# Reshaping a nanobody against nucleoid-associated protein FOJ82_15295

The target is the bacterial nucleoid-associated protein FOJ82_15295.

Target sequence: MFEGLDMNALMEQAQKLQADMLKAQQEQAAKTFEGDAGGGLVKVTVSGSGELTDVQIKPEACDPDDTETLAALIIAAFRTAKEQADDAMKAGMPDMPQMPGMPGAPGGIGF

Starting nanobody, numbered sequentially along the chain: EVQLVESGGGVVQPGGSLRLSCVASRISVSRVIMAWYRQTPGNQRDWLATIIAKGRLFYADSVKGRFTVSRDNAKNTVYLQMNSLRPEDTALYYCRDVTNDYWGQGTLVTVSS

Co-folded model of the target and the binder:
Amino acid sequence: MFEGLDMNALMEQAQKLQADMLKAQQEQAAKTFEGDAGGGLVKVTVSGSGELTDVQIKPEACDPDDTETLAALIIAAFRTAKEQADDAMKAGMPDMPQMPGMPGAPGGIGF
Amino acid sequence: EVQLVESGGGVVQPGGSLRLSCVASRISVSRVIMAWYRQTPGNQRDWLATIIAKGRLFYADSVKGRFTVSRDNAKNTVYLQMNSLRPEDTALYYCRDVTNDYWGQGTLVTVSS
Repeated sequence: MFEGLDMNALMEQAQKLQADMLKAQQEQAAKTFEGDAGGGLVKVTVSGSGELTDVQIKPEACDPDDTETLAALIIAAFRTAKEQADDAMKAGMPDMPQMPGMPGAPGGIGF
Repeated sequence: EVQLVESGGGVVQPGGSLRLSCVASRISVSRVIMAWYRQTPGNQRDWLATIIAKGRLFYADSVKGRFTVSRDNAKNTVYLQMNSLRPEDTALYYCRDVTNDYWGQGTLVTVSS
């Protein structure tokens, strides 16, 4: 038997948590993050969802006899932008509300 | 695993010079993108200079004309020659293999009057 559990209150809290998580995902996906490599030879833009949305390449990075350097710069710039997007996602996660009567419910911390 | 060991840091008066070394193992410095960064407490690492595999050099505006990167392939070493040092150049200096995303442990440069 659920002791003191109000099923309507639990459903309302669950629905609010779901709405808050969706809002956080939408706000995160609207952010952009920029990474660069080689002191700006390549700049990459990544969305908050991790999608590569832009690559800017300076002519100085373009050597037809050295395409490996350009590829490495693009990867390095992406790595930097992706780390920023991932860090922002962690920081933007909403706090998990404590649900009354649930065993082990966290004391208002994000889960 | 790539290992990068910086050395040559120390205490120097304003206007002085230092040469930093970054000795690499398990990679060839002539086949990767190498860079120098510095970091002050509580701040992000600042990019200073890059040498690409074919030897072209790129510098941050803040150090252009004062700092010079060079490379000795026989010793598998990258150098940072720092001239006309200022108190604001006080920092922990890192070399980085940008291609493989490895960092050295850093060498401390203190510029004090």

Every structure and every effect on binding described here comes from computational prediction, not measurement.

## 1. T50R, K54R, R56T

The binder is modified through T50R, K54R and R56T, all in CDR2, and its predicted affinity falls sharply. In the starting design, our first incumbent, T50 rests against target G38, K54 hydrogen-bonds to the backbone of target D65 and touches D66, and R56 hydrogen-bonds to the backbone of target E60. The mutant has no reliable pose. A long arginine may not fit where threonine lies so close to the target's backbone, though any of the three substitutions could be responsible.

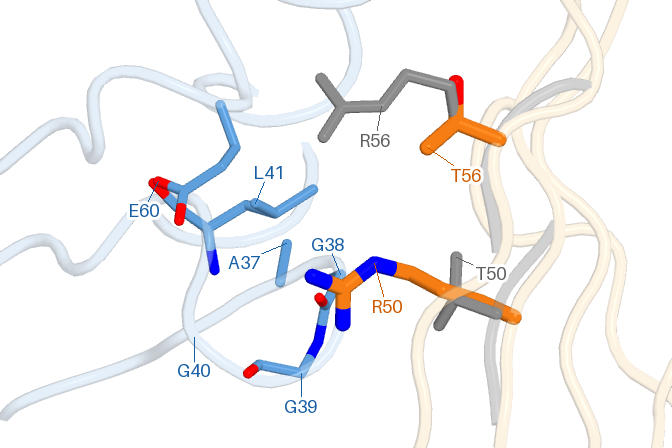
T50R and R56T laid onto the earlier pose near target G38, L41 and E60, with old side chains gray, new ones orange and target residues blue. Only one of the repeated predictions is pictured each time, with dashes for its possible hydrogen bonds; the discussion ignores those that don't recur across predictions.

## 2. I52T, K54N, L57I

With I52T, K54N and L57I in CDR2, binding is expected to decrease relative to the incumbent. Binder I52 packs against target T69, while L57 has no stable contact. The mutant's placement is uncertain, but a smaller, more polar residue at 52 and the loss of a positive charge beside target D66 are both plausible costs.

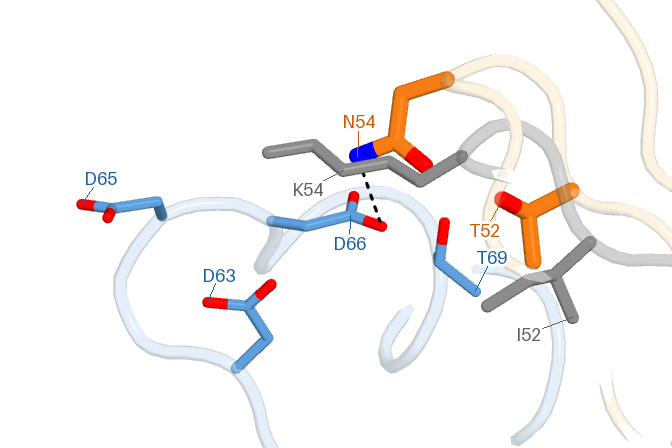
K54N and I52T with target D65, D66 and T69.

## 3. T99W

Given T99W in CDR3, the mutant is expected to fall far short of the incumbent in binding. The threonine only grazes target A72 and R79, and with tryptophan no dependable pose emerges. The large ring may be hard to accommodate with the loop as it stands.

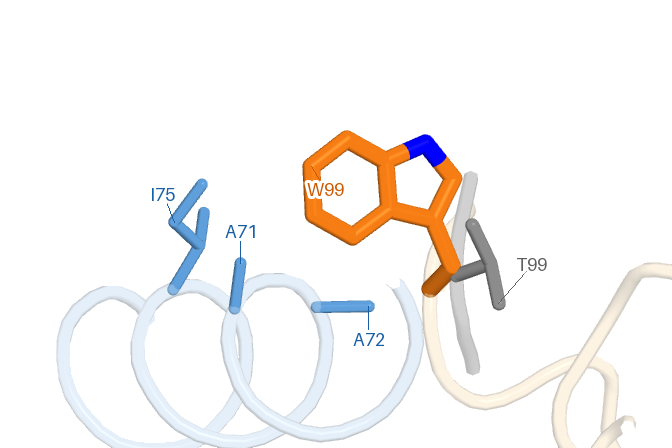
T99W with target A71, A72 and I75.

## 4. A53G, V98E, T99W

The binder takes A53G in CDR2 with V98E and T99W in CDR3, and its predicted affinity rises. The pose shifts. Binder W99 now packs against A72, I75 and R79 on a target helix, and its backbone hydrogen-bonds to R79. Where V98 only brushed target A76 and R79, E98 hydrogen-bonds to the backbone of target G38. G53 gives up alanine's faint contact with target T69.

Elsewhere, binder I52 gains target L73 and R56 forms a salt bridge with target D66, while I33 leaves target T69 and K54 loses its contacts. Since T99W fares badly alone, its companions probably allow a pose in which the ring can cover the helix's nonpolar surface. All three substitutions are carried forward.

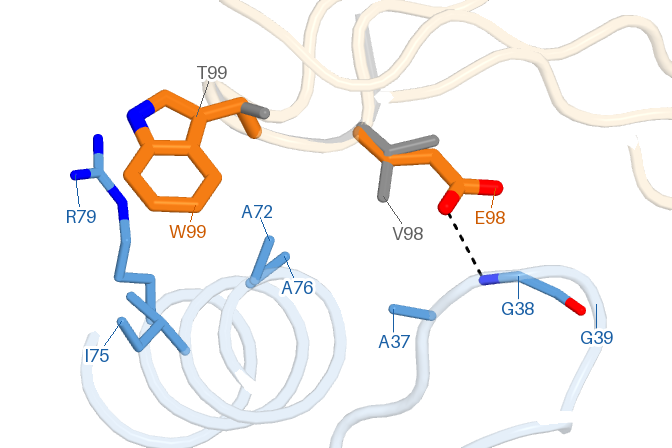
T99W and V98E, with the old binder laid onto the new pose, near target G38, A72, I75 and R79.

## 5. K54N

Once K54N is introduced, binding is expected to drop far below the incumbent's. Binder K54 no longer has a steady partner, yet the mutant cannot be placed with confidence. The contacts do not explain this loss.

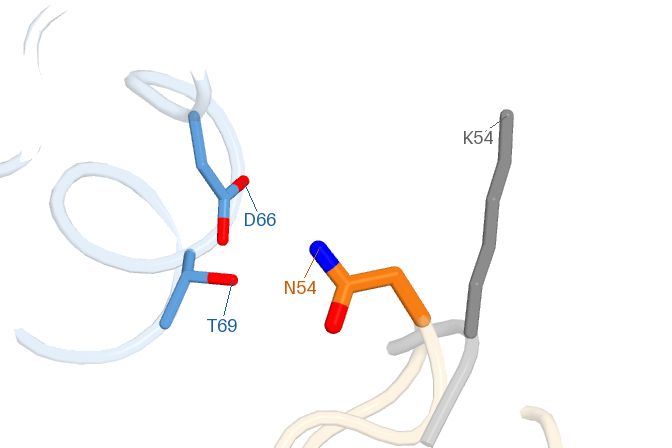
K54N laid onto the earlier pose near target D66 and T69.

## 6. I52H, R56K, W99E

Given I52H, R56K and W99E, the mutant is expected to bind much more weakly than the incumbent. No convincing pose is found. Histidine brings polarity to the binder's contact with target T69 and L73, lysine alters the salt bridge to target D66, and glutamate replaces the ring covering target A72 and I75. Lost nonpolar packing is a likely contributor.

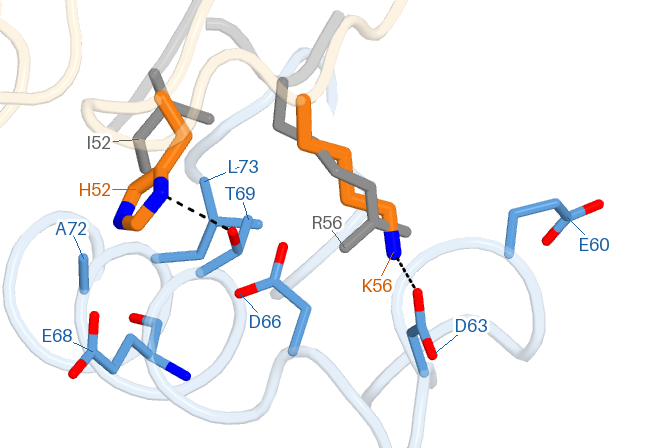
R56K and I52H with target D63, D66, T69 and L73.

## 7. I52T, W99L, N100D

Through I52T, W99L and N100D, the binder's predicted affinity falls. Binder N100 barely reaches target R79, so aspartate might offer that arginine a partner. However, the other substitutions shrink side chains that pack against the target helix, which may outweigh any attraction. The mutant's pose is too uncertain to tell.

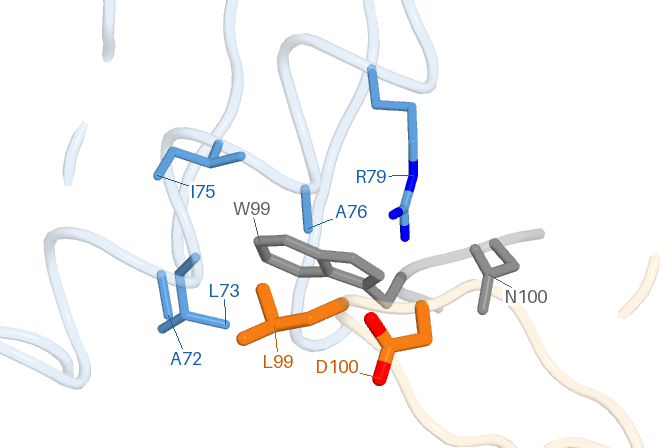
W99L and N100D with target A72, I75, A76 and R79.

## 8. R56K, F58H, R96S

With R56K, F58H and R96S, binding is expected to decrease steeply relative to the incumbent, and the pose is unresolved. Binder F58 in CDR2 packs on target L41 and T69, whereas R96 in CDR3 only skims target T80. Histidine is a more polar cover for leucine, and lysine keeps the charge at 56 but lacks arginine's broad hydrogen-bonding group. Either could hurt.

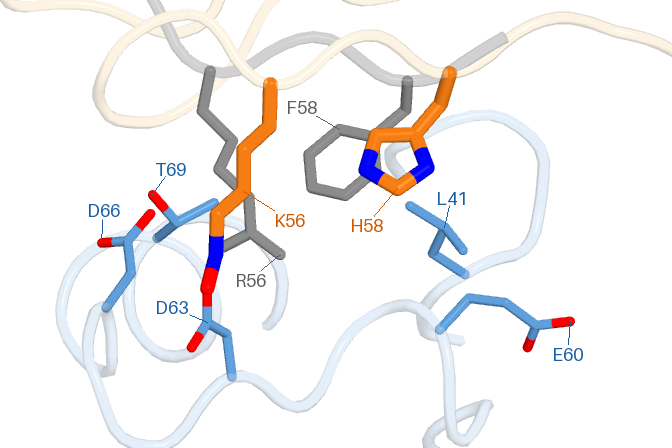
R56K and F58H with target L41, D63, D66 and T69.

## 9. R56T, N100F, D101Y

Given R56T, N100F and D101Y, the mutant is expected to trail the incumbent by a wide margin. Tyrosine removes the negative charge that binder D101 holds near target E83, but threonine cannot keep the salt bridge to target D66. Two new aromatic rings in CDR3 may also crowd the area around target R79. Without a trustworthy pose, these effects cannot be separated.

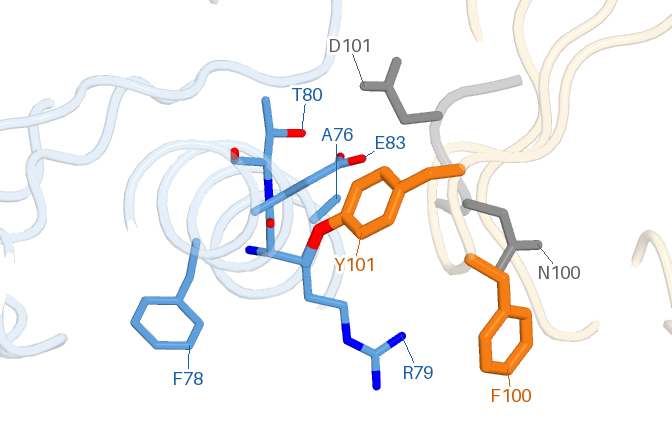
D101Y and N100F with target R79, T80 and E83.

## 10. R31L

The binder is modified through R31L in CDR1, and its predicted affinity holds about steady. Neither arginine nor leucine makes lasting contact with the target, which probably explains the indifference. The incumbent keeps R31.

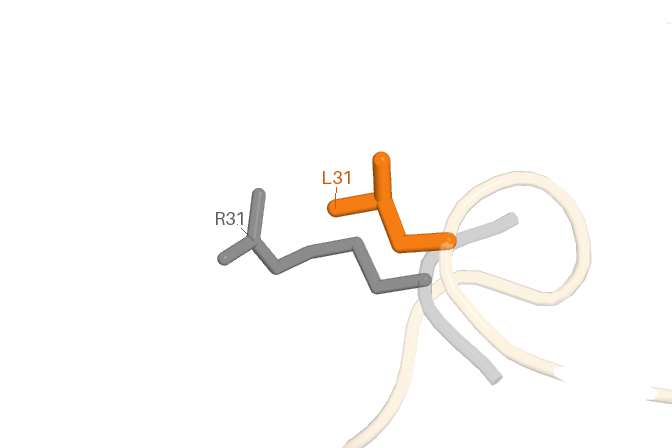
R31L, with no target residue close enough to be drawn.

## 11. I33V, R56F, F58Y

Once I33V, R56F and F58Y are made, binding is expected to weaken greatly relative to the incumbent. Valine shortens the CDR1 side chain lying on target A72 and L73, phenylalanine cannot pair with the charge of target D66, and tyrosine adds a hydroxyl near target L41. No firm pose results. The missing salt bridge is a reasonable suspect, though it is not tested alone.

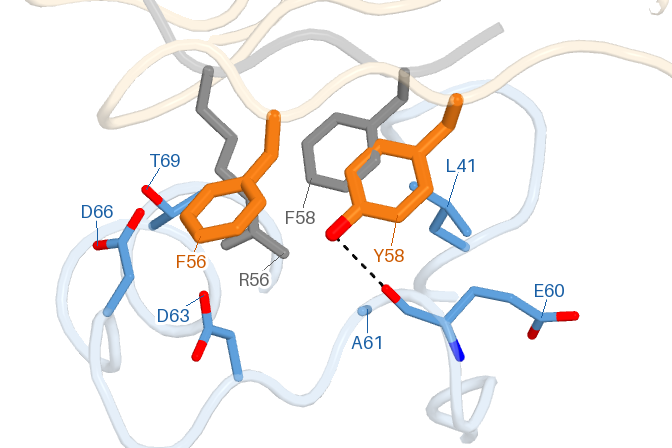
R56F and F58Y with target L41, D63, D66 and T69.

## 12. S28D, I33L, D101N

Given S28D and I33L in CDR1 and D101N in CDR3, the mutant is expected to surpass the incumbent in binding. Binder D101 sits near the like charge of target E83, whereas N101 hydrogen-bonds to it. An amide of similar size thus appears to turn a repulsion into a useful contact. Binder L33 packs on target L73 and A76, where isoleucine met A72 and L73, and position 28 stays out of contact. The credit cannot be divided, and all three substitutions are kept.

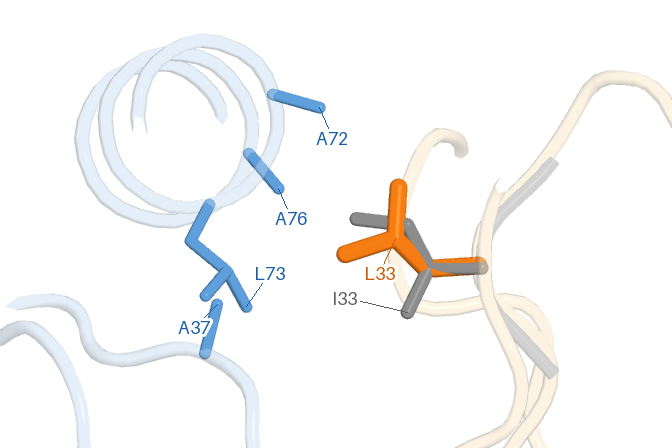
I33L with target A72, L73 and A76.

## 13. L33K, W99L, N100F

Through L33K, W99L and N100F, the binder's predicted affinity falls a long way, and no credible pose remains. In the incumbent, L33 and W99 together cover target A72, L73, I75 and A76, and N100 now hydrogen-bonds to target R79. The mutant brings a charge to that nonpolar patch, reduces its cover and removes the amide, all probably unfavorable.

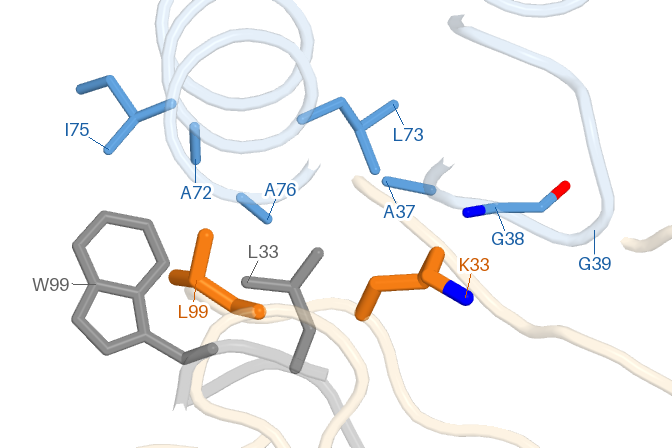
W99L and L33K with target A72, L73, I75 and A76.

## 14. E98V

With E98V, which restores the starting residue, binding is expected to decrease sharply relative to the incumbent. Binder E98 packs on target A37 and hydrogen-bonds to the backbone of G38. Valine's short, nonpolar side chain cannot make that bond, and the pose becomes uncertain. This lone substitution shows that E98 matters in the model, perhaps by anchoring CDR3 so that W99 fits.

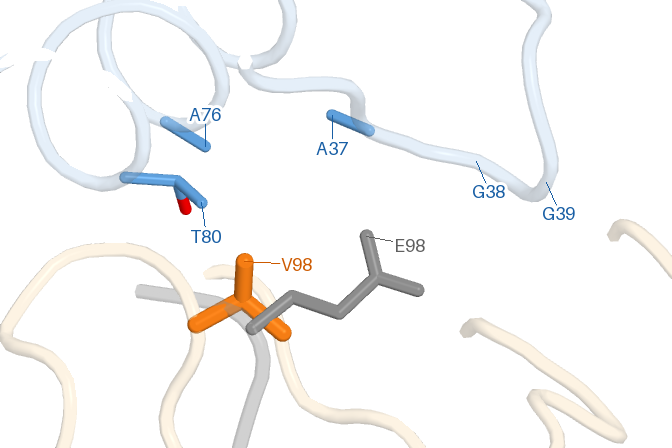
E98V with target A37, G38 and G39.

## 15. L33I, I52T, W99D

Given L33I, I52T and W99D, the mutant is expected to fall well short of the incumbent. All three binder positions pack along the target helix between T69 and R79. The mutant has no settled pose, but small polar residues at 52 and 99 would presumably leave much of that surface uncovered.

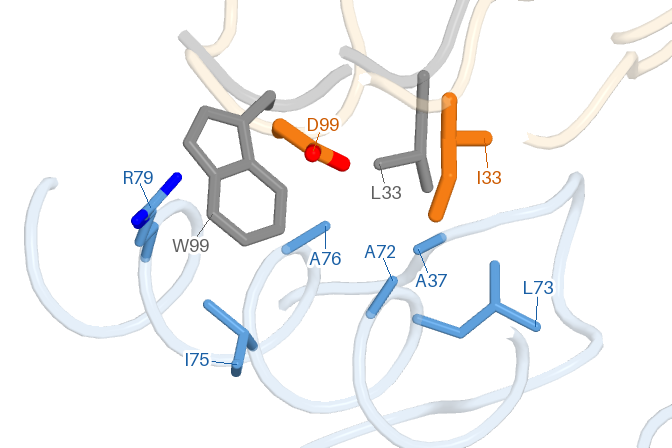
W99D and L33I with target A72, L73, I75 and R79.

## 16. K54N

The binder is modified through K54N, and its predicted affinity rises. Lysine has no steady contact, whereas N54 hydrogen-bonds to target D66 and T69, as an amide that both donates and accepts can. Binder L33 loses its contact with target A76. The substitution is carried forward.

The same change fares very badly in mutant 5, whose background lacks only S28D, I33L and D101N. Those may steady the pose enough for the short amide to reach its partners, though the contacts do not establish this. A rejected substitution can be worth retesting once the background changes.

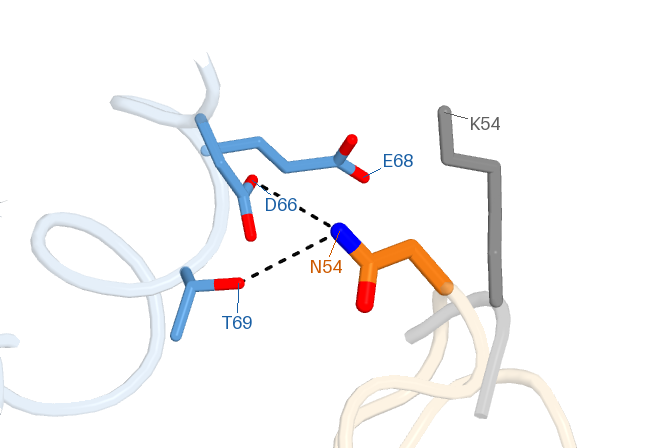
K54N with target D66, E68 and T69.

## 17. L33I, I52T, W99D

Once L33I, I52T and W99D are applied to the new incumbent, binding is expected to decrease. This time the contacts can be read. Binder I33 packs on target A72 and L73 just as L33 does. However, T52 loses target L73 and scarcely touches T69, and D99 only grazes target A76 and R79, forming no salt bridge. Binder N100 also loses its hydrogen bond to target R79. The cost therefore seems to lie at 52 and 99.

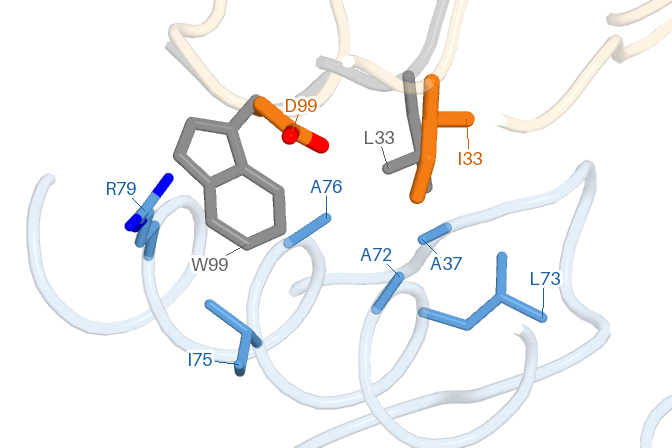
W99D and L33I with target A72, I75, A76 and R79.

## 18. F58M

Given F58M, the mutant is expected to bind far less well than the incumbent. Binder F58 lies against target L41 and T69, and with methionine no reliable pose is found. Both residues are hydrophobic, so the ring's flat, rigid shape probably matters.

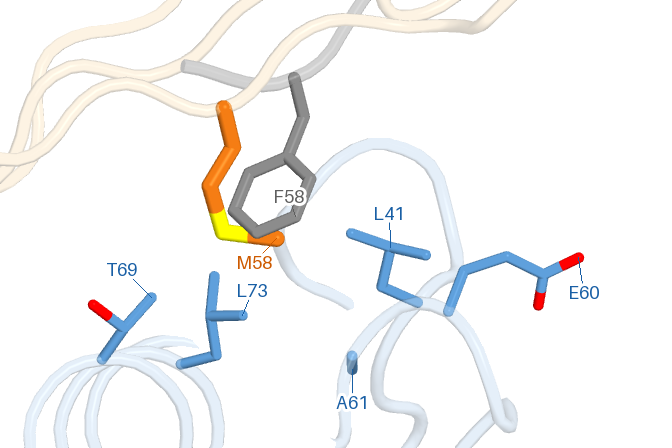
F58M with target L41, T69 and L73.

## What the predictions favor

The best design is mutant 16, carrying S28D, I33L, A53G, K54N, V98E, T99W and D101N. It is predicted to bind far better than the start, although its modelled interface is only moderately confident.

Final sequence: EVQLVESGGGVVQPGGSLRLSCVASRIDVSRVLMAWYRQTPGNQRDWLATIIGNGRLFYADSVKGRFTVSRDNAKNTVYLQMNSLRPEDTALYYCRDEWNNYWGQGTLVTVSS

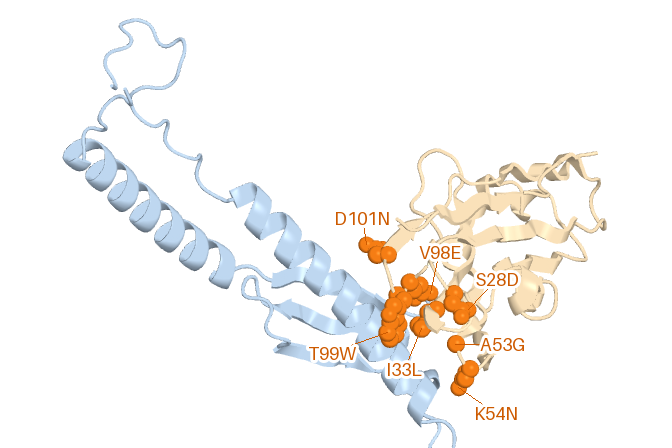
The final complex, with the target pale blue, the binder pale orange and side chains that differ from the start as orange spheres.

The predictions favor nonpolar cover for the target helix: binder L33 on A72 and L73, I52 on T69 and L73, and W99 across A72, I75, A76 and R79. Binder F58 supplies a ring against target L41 and T69. At the target's A37–G39 stretch, framework W47 and T50 pack closely, and E98 provides the backbone hydrogen bond on which the tryptophan's benefit may depend.

Around this core, the favored side chains are polar. Binder R56 forms salt bridges with target D63 and D66, while asparagines at 54, 100 and 101 hydrogen-bond to target D66 and T69, R79, and E83, respectively.

The clearest things to avoid are valine at binder position 98 alongside W99, and methionine at 58. Evidence from combined substitutions also argues against replacing R56, putting smaller or polar residues at 52 or 99, charging position 33, or leaving an acid at 101 facing target E83. Tryptophan at 99 and asparagine at 54 are favored only with suitable changes elsewhere, so each needs to be judged in the design that will carry it.